Biochemist: The target is an HMA domain-containing protein from Bacillota, with this sequence: MADLVATSLKVYGMRDAAAAQRAYDALRQIDGVQQISMNVTLRRINVTHTPRRGITQELVAALRSLGFYAQQKG

The starting binder is a nanobody: QVQLQESGGGLVQAGGSLRLSCAASGITLSNANNAWYRQTPGKQRERIAIIESSGGIEYVDSVKGRFTISRDDAKNTMYLQMNSLIPEDTAVYYCNLSYKSGDNVTYFWGRGTQVTVSS

A model of the two together, with the target as the first chain:
Amino acid sequence: MADLVATSLKVYGMRDAAAAQRAYDALRQIDGVQQISMNVTLRRINVTHTPRRGITQELVAALRSLGFYAQQKG
Amino acid sequence: QVQLQESGGGLVQAGGSLRLSCAASGITLSNANNAWYRQTPGKQRERIAIIESSGGIEYVDSVKGRFTISRDDAKNTMYLQMNSLIPEDTAVYYCNLSYKSGDNVTYFWGRGTQVTVSS
Repeated sequence: MADLVATSLKVYGMRDAAAAQRAYDALRQIDGVQQISMNVTLRRINVTHTPRRGITQELVAALRSLGFYAQQKG
Repeated sequence: QVQLQESGGGLVQAGGSLRLSCAASGITLSNANNAWYRQTPGKQRERIAIIESSGGIEYVDSVKGRFTISRDDAKNTMYLQMNSLIPEDTAVYYCNLSYKSGDNVTYFWGRGTQVTVSS
């Protein structure tokens, strides 16, 4: 079994369910992502993923390419 | 904590059948939307069948009438019965759950199981 790591993101601009759906669709395409938890009210996304190098930067970049401002918070 | 384990994939001749299983632990399937997705190299994952938590069932047109999604709550296991298989059904098949709790929506993915349909 591969070890899994959690990345917590604060996502400014994710204002409603439609925006959250777009964010989810982009993140689930990233290799190594196994769990995505989203809270629109808190504008947070928690991603459980493999510890592949660069994956955190890919998560942030995918959100920024959709027009969100995403900050890793943990 | 939540684990999804797909099984039942393999090599099958065109016209044949396979049944995929997705055993879940750490989450009760009847409380979530349960879905099967598939992915071919270079393409995005496609949802092909879903049992909504409300009980609603939907299929994409390309599998309708050939594939059947079902769930055994006592075993906490979801199934995909695949009949009349064609080479275009060749893909990695993933089970997927989505679960709402308050303002949170959480999505879980299995590791996938390969299905290969030969002519």

How does it sit?

Structural biologist: Structures and binding effects here are all computed, from a model's judgement of the interface, and none is measured. Numbering runs sequentially along each chain.

The binder's CDR3 lies along a target strand. Binder V105, Y107 and framework W109 make backbone hydrogen bonds with target M38, I36 and Q34, respectively. Among the side chains, binder D103 hydrogen-bonds to target T41, N104 rests against N39, T106 and F108 meet Q35, and T106 also bonds to S37. On the helical side, binder Y107 packs against target Y24, W109 against R28, and framework Q44 against Q29.

Biochemist: Does N104R+Y107F enhance binding to the target?

Structural biologist: No, it is predicted to reduce binding. The binder's N104, beside target N39, becomes long and positive, while Y107 loses its hydroxyl by target Y24. The complex has no reliable placement, so I cannot trace new contacts or separate the edits.

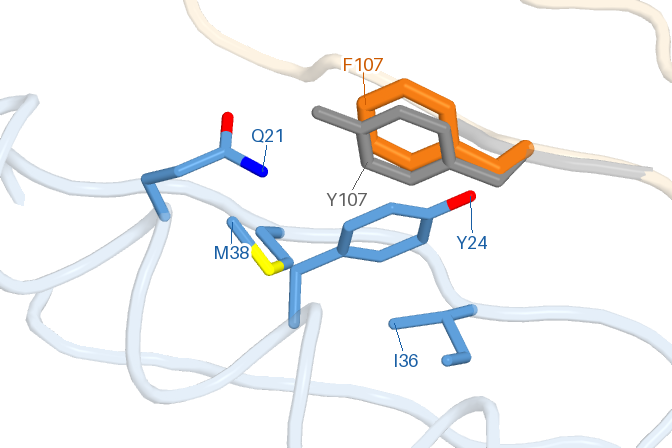
Y107F near target Q21, Y24, I36 and M38, with the old side chain gray, the new one orange and target residues blue. Dashes in these pictures mark polar contacts in a single prediction; the text follows the consensus of the predictions, so the two can differ.

Biochemist: What's the binding outcome of Y107F+F108Y?

Structural biologist: A large predicted reduction. In effect, a hydroxyl moves from the binder ring against target Y24 to the ring against target Q35. The new arrangement is uncertain, but the result suggests these similar aromatics are not freely interchangeable.

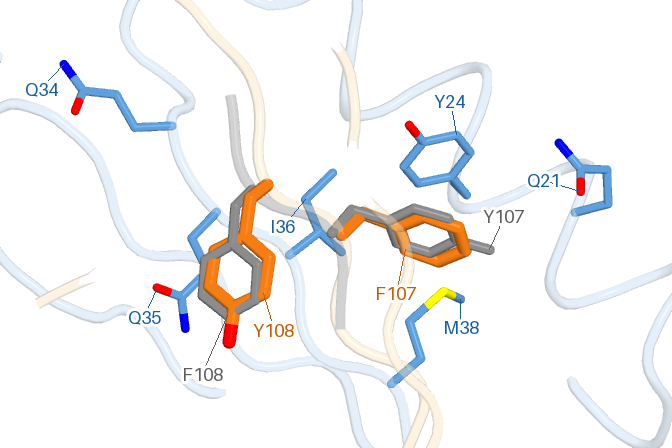
Y107F+F108Y beside target Y24, Q34, Q35 and I36.

Biochemist: Does T106S+Y107F bind less well than the best design so far?

Structural biologist: Yes, less well in the prediction, with no dependable pose. Serine could keep the hydrogen bond to target S37 but lacks threonine's methyl for packing along Q35 and S37. Y107F recurs in each loss so far, making it a suspect, though it never appears alone.

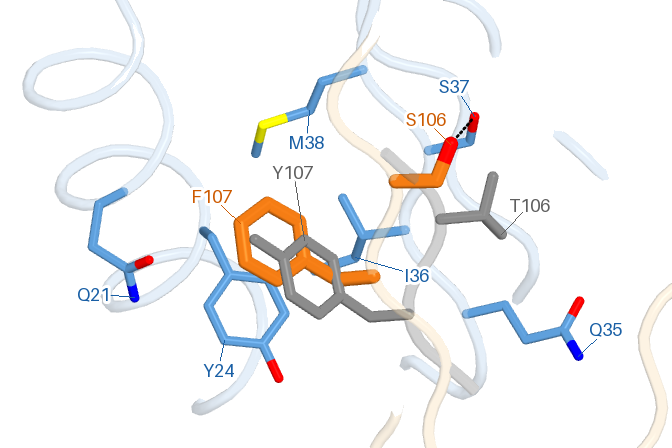
T106S+Y107F beside target Y24, Q35 and S37.

Biochemist: Does N96L+D103I bind more tightly?

Structural biologist: No, predicted binding is weaker. Both CDR3 edits replace polar groups with hydrocarbon. Binder N96 only grazes target Y24, while D103 makes a hydrogen bond to target T41 that an isoleucine side chain cannot. That may matter, but the binder's position is unresolved.

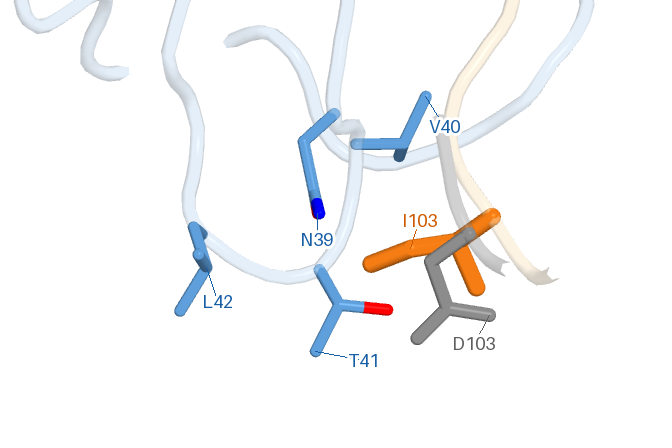
D103I, laid onto the earlier design's pose, near target N39, T41 and L42.

Biochemist: Does N104I+V105Y disrupt association with the target?

Structural biologist: No, predicted association is essentially unaffected. Binder I104 packs against target N39 as asparagine did. Y105 keeps the backbone bond to target M38 and adds packing on M38 and V40, while binder D103 gains a backbone bond to V40. The extra contacts bring no clear benefit, so the starting design stays.

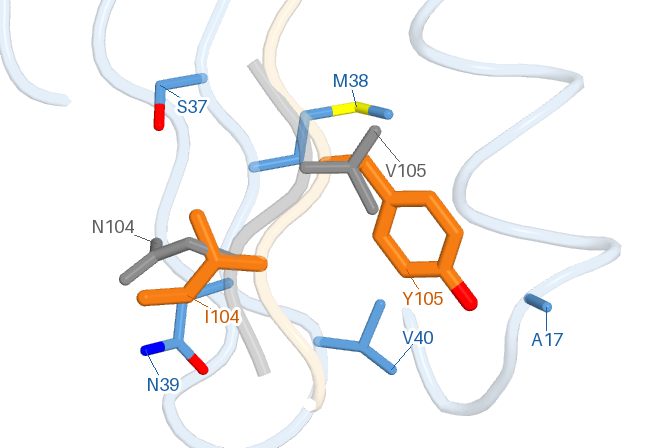
N104I+V105Y beside target M38, N39 and V40.

Biochemist: Imagine a version differing only by T106E+Y107W. How would its affinity compare?

Structural biologist: Lower predicted affinity. A long acid replaces the compact threonine at target Q35 and S37, and a larger ring faces target Y24. Either might crowd the paired strands, though there is no trustworthy pose to check.

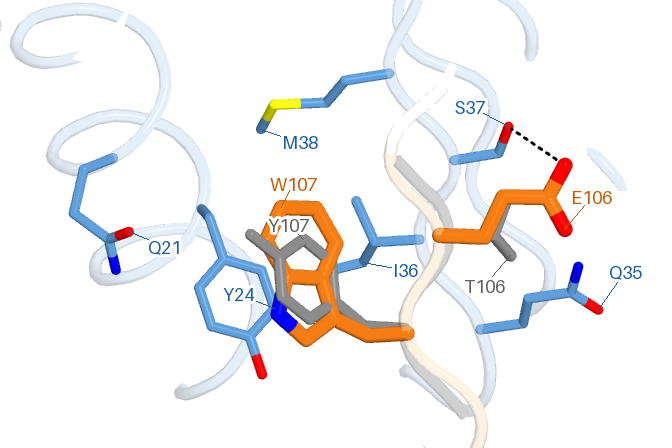
T106E+Y107W beside target Y24, Q35 and S37.

Biochemist: Does N96Y+N104F enhance binding?

Structural biologist: No, modelled binding falls. Two small binder amides, near target Y24 and N39, become aromatic rings. The model cannot settle on a placement, leaving it unclear which ring is poorly accommodated.

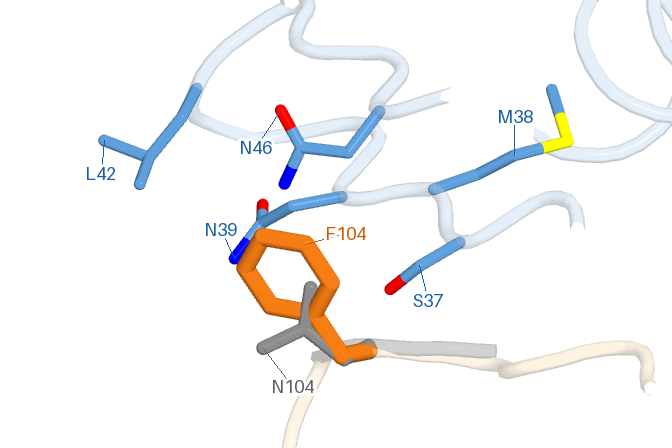
N104F near target S37, N39 and N46.

Biochemist: What's the outcome of T106S+Y107E?

Structural biologist: A large reduction in predicted binding, without a credible pose. The binder loses a methyl near target S37 and trades its ring against Y24 for an acid. Since T106S cost less when paired with Y107F, I infer that glutamate suits this spot worse than phenylalanine.

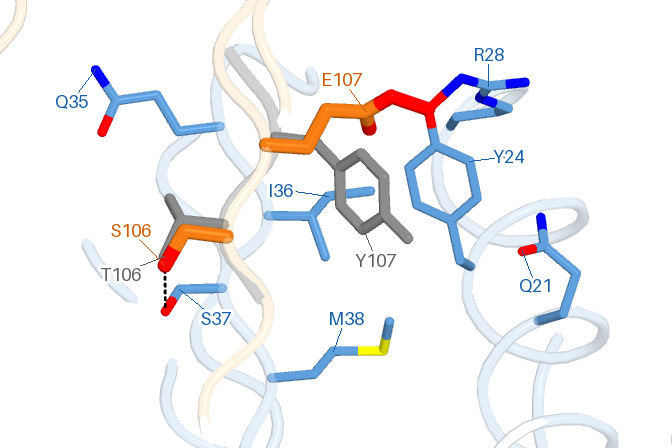
T106S+Y107E near target Y24, R28 and S37.

Biochemist: Does N96R+T106I bind less well?

Structural biologist: Yes, it is expected to bind less well. Isoleucine keeps threonine's branching but loses the hydroxyl that can bond to target S37, and arginine adds bulk and charge near target Y24. Both are plausible costs, but the geometry is uncertain.

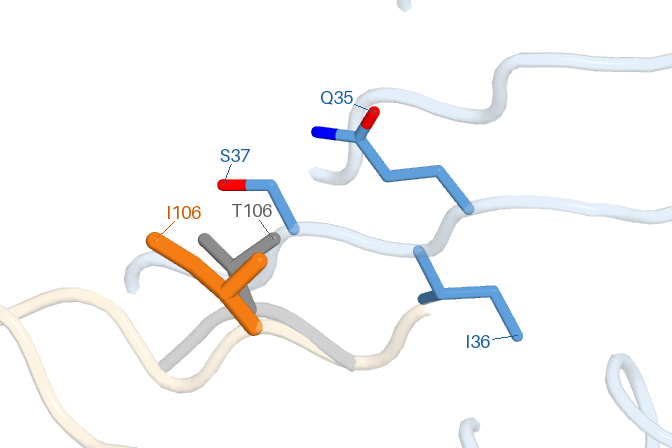
T106I beside target Q35, I36 and S37.

Biochemist: Does D103I+Y107M bind more tightly?

Structural biologist: No, predicted binding is far weaker. The binder gives up both the acid that bonds to target T41 and the ring against target Y24. Flexible methionine may be a poor substitute for a flat aromatic face, although no reliable pose emerges to show it.

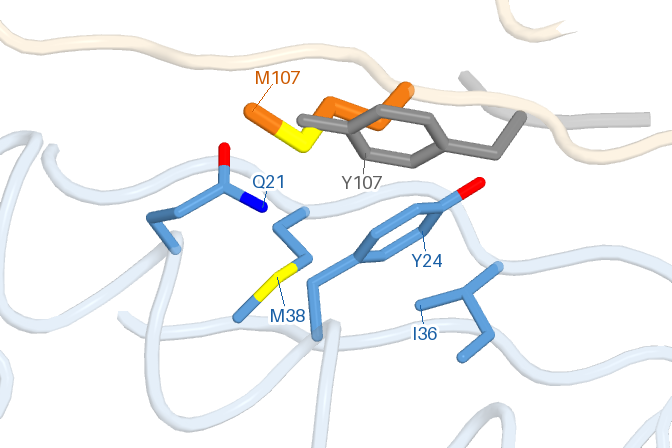
Y107M near target Q21, Y24, I36 and M38.

Biochemist: Does D103T+F108T disrupt association?

Structural biologist: No, computed association is about the same. Binder T103 hydrogen-bonds to target N39 in place of T41, and T108 hydrogen-bonds to target Q35 where phenylalanine packed. These polar target residues seem to accept other partners, but the starting design remains the reference.

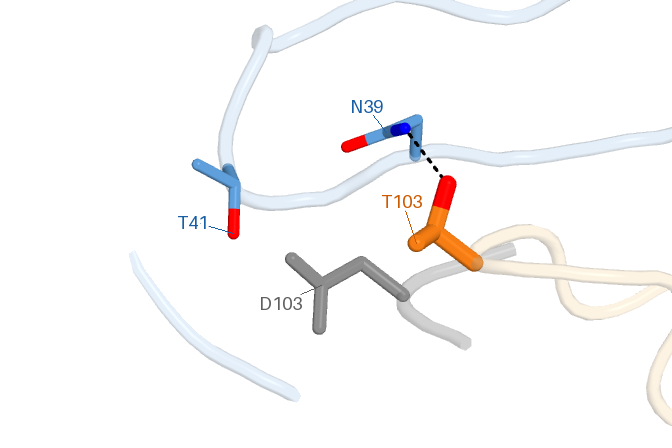
D103T beside target N39 and T41.

Biochemist: Imagine changing only D103E+N104T. How would affinity compare?

Structural biologist: Higher predicted affinity. The longer binder E103 keeps the hydrogen bond to target T41, and T104 hydrogen-bonds to target N39, where asparagine only packed. Binder framework R45 also gains a hydrogen bond to target R28. Better polar pairing may explain the gain, though neither edit is isolated. Both carry forward in the best design so far.

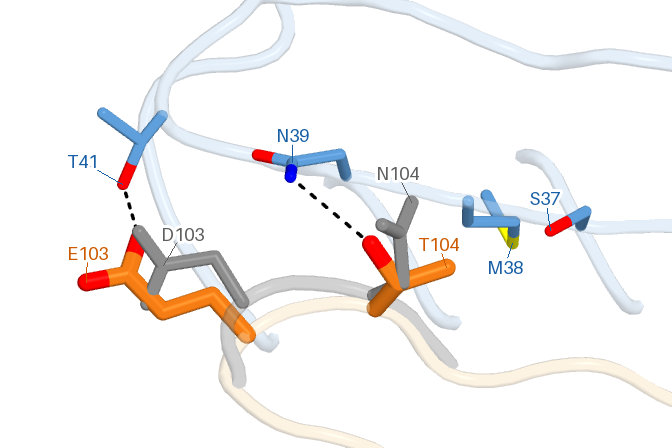
D103E+N104T beside target N39 and T41.

Biochemist: From there, does T104W+F108H enhance binding?

Structural biologist: Yes, it is predicted to enhance binding. Binder W104 gives up threonine's hydrogen bond but spreads across target S37, M38, N39, R44 and N46. H108 packs on target Q35 as phenylalanine did. Binder R45 loses a hydrogen bond to target Q29, and T106 its packing on S37. The broad indole, well suited to lying over amide and arginine groups, plausibly outweighs those losses, though histidine may contribute. Both edits are kept.

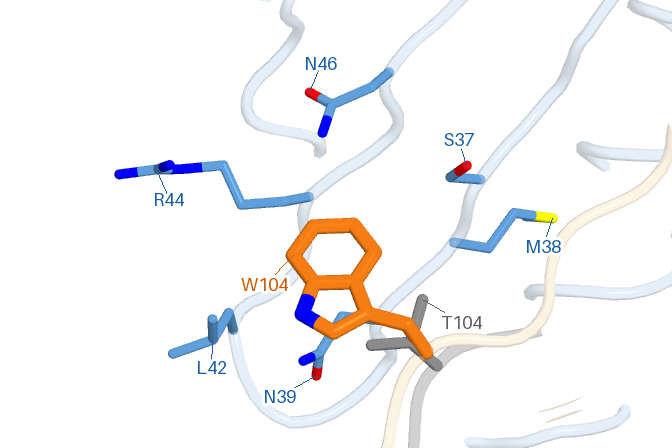
T104W against target S37, M38, N39, R44 and N46.

Biochemist: What's the binding outcome of S98G+Y99W?

Structural biologist: A large predicted improvement, which the direct contacts hardly explain. Neither original CDR3 residue touches the target steadily; G98 still does not, and W99 only brushes target Q35. Elsewhere, binder T106 regains packing on target S37, H108 adds packing on Q34, and R45 loses its bond to R28. Perhaps glycine's flexibility and the larger ring help the loop settle. This becomes the best design so far.

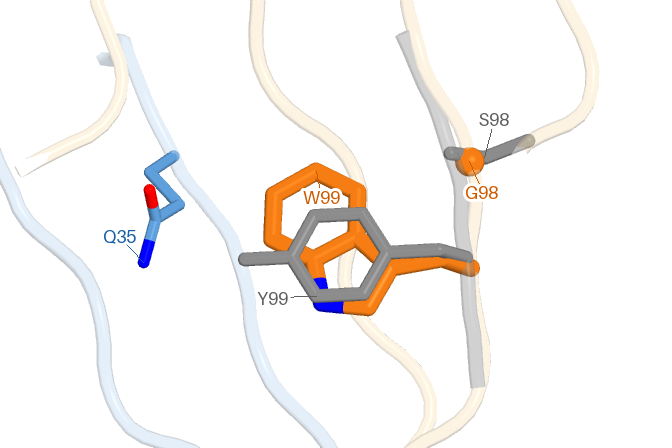
S98G+Y99W near target Q35.

Biochemist: Does E103Q+Y107W bind less well than that?

Structural biologist: Yes, far less well by prediction. Binder Q103 loses the charge but keeps the bond to target T41. W107 retains the Y24 packing and I36 backbone bond, and adds packing on target I36 and M38, while binder H108 loses contact with Q34. The larger ring may shift the strand, but the contacts do not account for so large a drop.

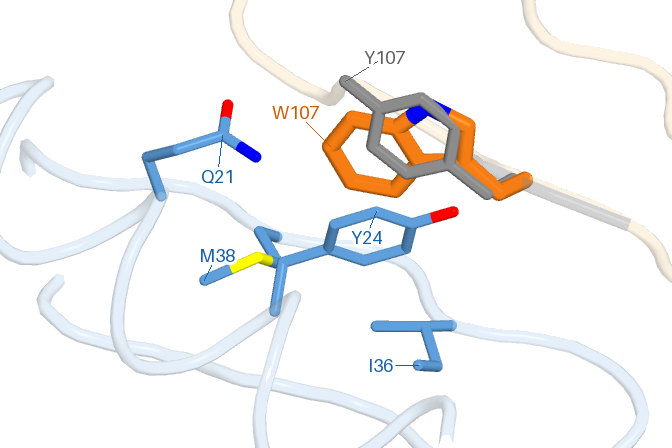
Y107W beside target Y24, I36 and M38.

Biochemist: Does N96D+E103D bind more tightly?

Structural biologist: No, modelled binding is weaker. Binder D96 forms a salt bridge with target R28, but the shorter D103 loses the T41 bond and merely skims target M38, N39 and T41. Binder Y37 now packs on R28 and W109 bonds to the target's V33 backbone. However, binder R45 comes close to the like-charged R28, and H108 leaves Q34. Repulsion and lost contacts may outweigh the salt bridge.

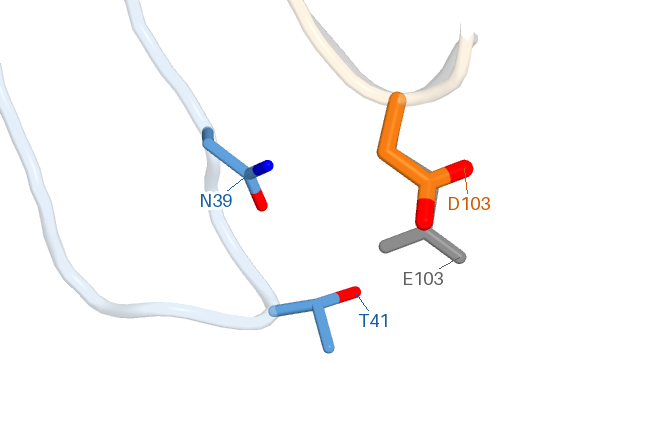
E103D near target N39 and T41.

Biochemist: Does V105Y+Y107I disrupt association?

Structural biologist: Yes, association is predicted to suffer. The backbone bonds to target M38 and I36 survive, and binder I107 still packs on target Y24, so the contacts offer little explanation. V105Y was tolerated alongside N104I, which hints at the lost ring at 107, though the surrounding loop now differs.

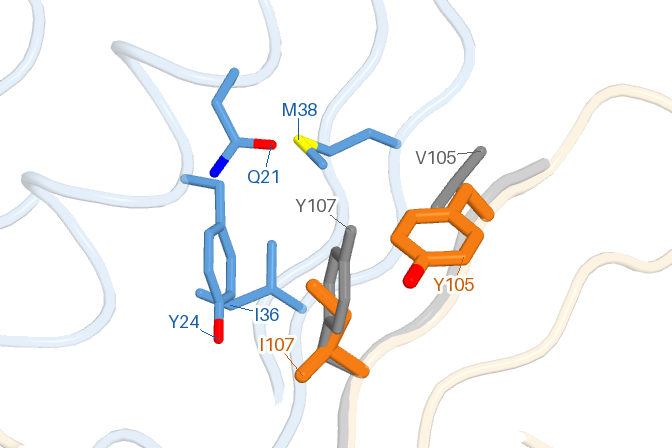
V105Y+Y107I beside target Y24, I36 and M38.

Biochemist: Imagine a version with only E103L+Y107P. How would affinity compare?

Structural biologist: Much lower predicted affinity, with no convincing placement. Leucine's side chain cannot hydrogen-bond to target T41. Proline removes the ring against target Y24 and lacks the backbone NH used in strand pairing, so it probably disturbs the link to I36.

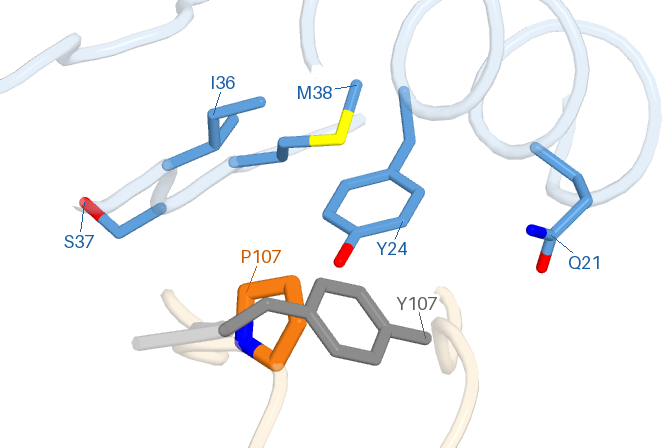
Y107P near target Y24, I36 and S37.

Biochemist: Does W99H+W104Y enhance binding?

Structural biologist: No, predicted binding drops sharply. Both binder tryptophans become smaller aromatics. Tyrosine may cover the target patch around N39, R44 and N46 less well, and histidine near Q35 may support the loop less. With the pose undetermined, I cannot apportion the loss.

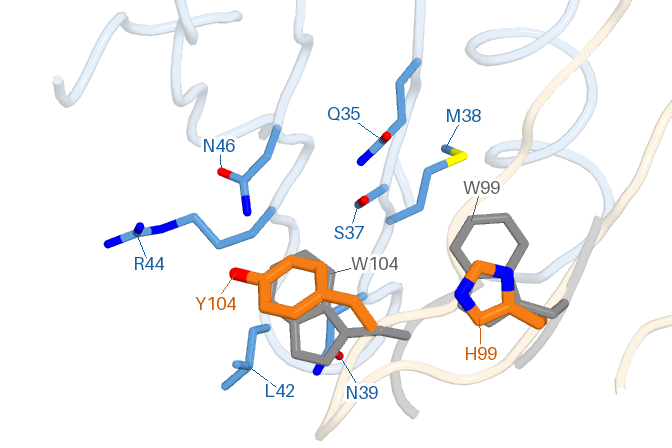
W99H+W104Y near target Q35, N39, R44 and N46.

Biochemist: Which design is best overall?

Structural biologist: The one carrying S98G+Y99W+D103E+N104W+F108H relative to the start. It has a confidently modelled interface and is predicted to bind far better: QVQLQESGGGLVQAGGSLRLSCAASGITLSNANNAWYRQTPGKQRERIAIIESSGGIEYVDSVKGRFTISRDDAKNTMYLQMNSLIPEDTAVYYCNLGWKSGEWVTYHWGRGTQVTVSS

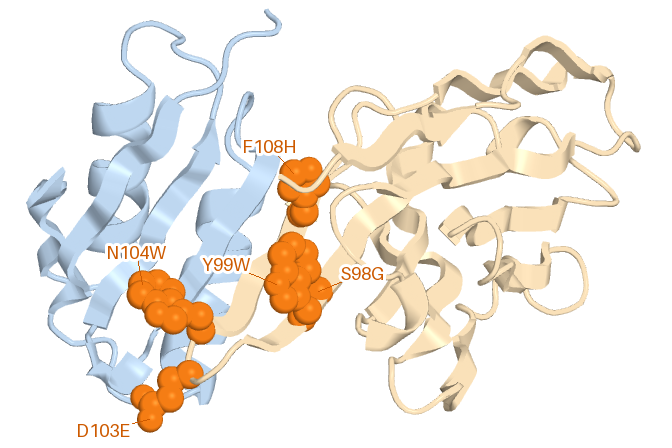
The final complex, with the target pale blue, the binder pale orange and side chains differing from the start as orange spheres.

Biochemist: What does this target want from a binder?

Structural biologist: The predictions favor a strand whose backbone, at binder positions 105, 107 and 109, pairs with target M38, I36 and Q34. Along it they favor glutamate at 103 to reach target T41, tryptophan at 104 to cover the patch around N39 and R44, threonine at 106 for Q35 and S37, and tyrosine at 107 against Y24. Position 108 seems more tolerant, with histidine packing on target Q34 and Q35 and hydrogen-bonding to Q35. Glycine at 98 with tryptophan at 99 is favored despite little direct contact.

They argue against replacing binder Y107, T106 or N96, putting a purely hydrophobic side chain at 103, or shrinking both tryptophans at 99 and 104. Every design doing so fares worse, although the edits always come in pairs, so each individual preference is an inference. Extra contacts alone, even a salt bridge, do not assure better predicted binding.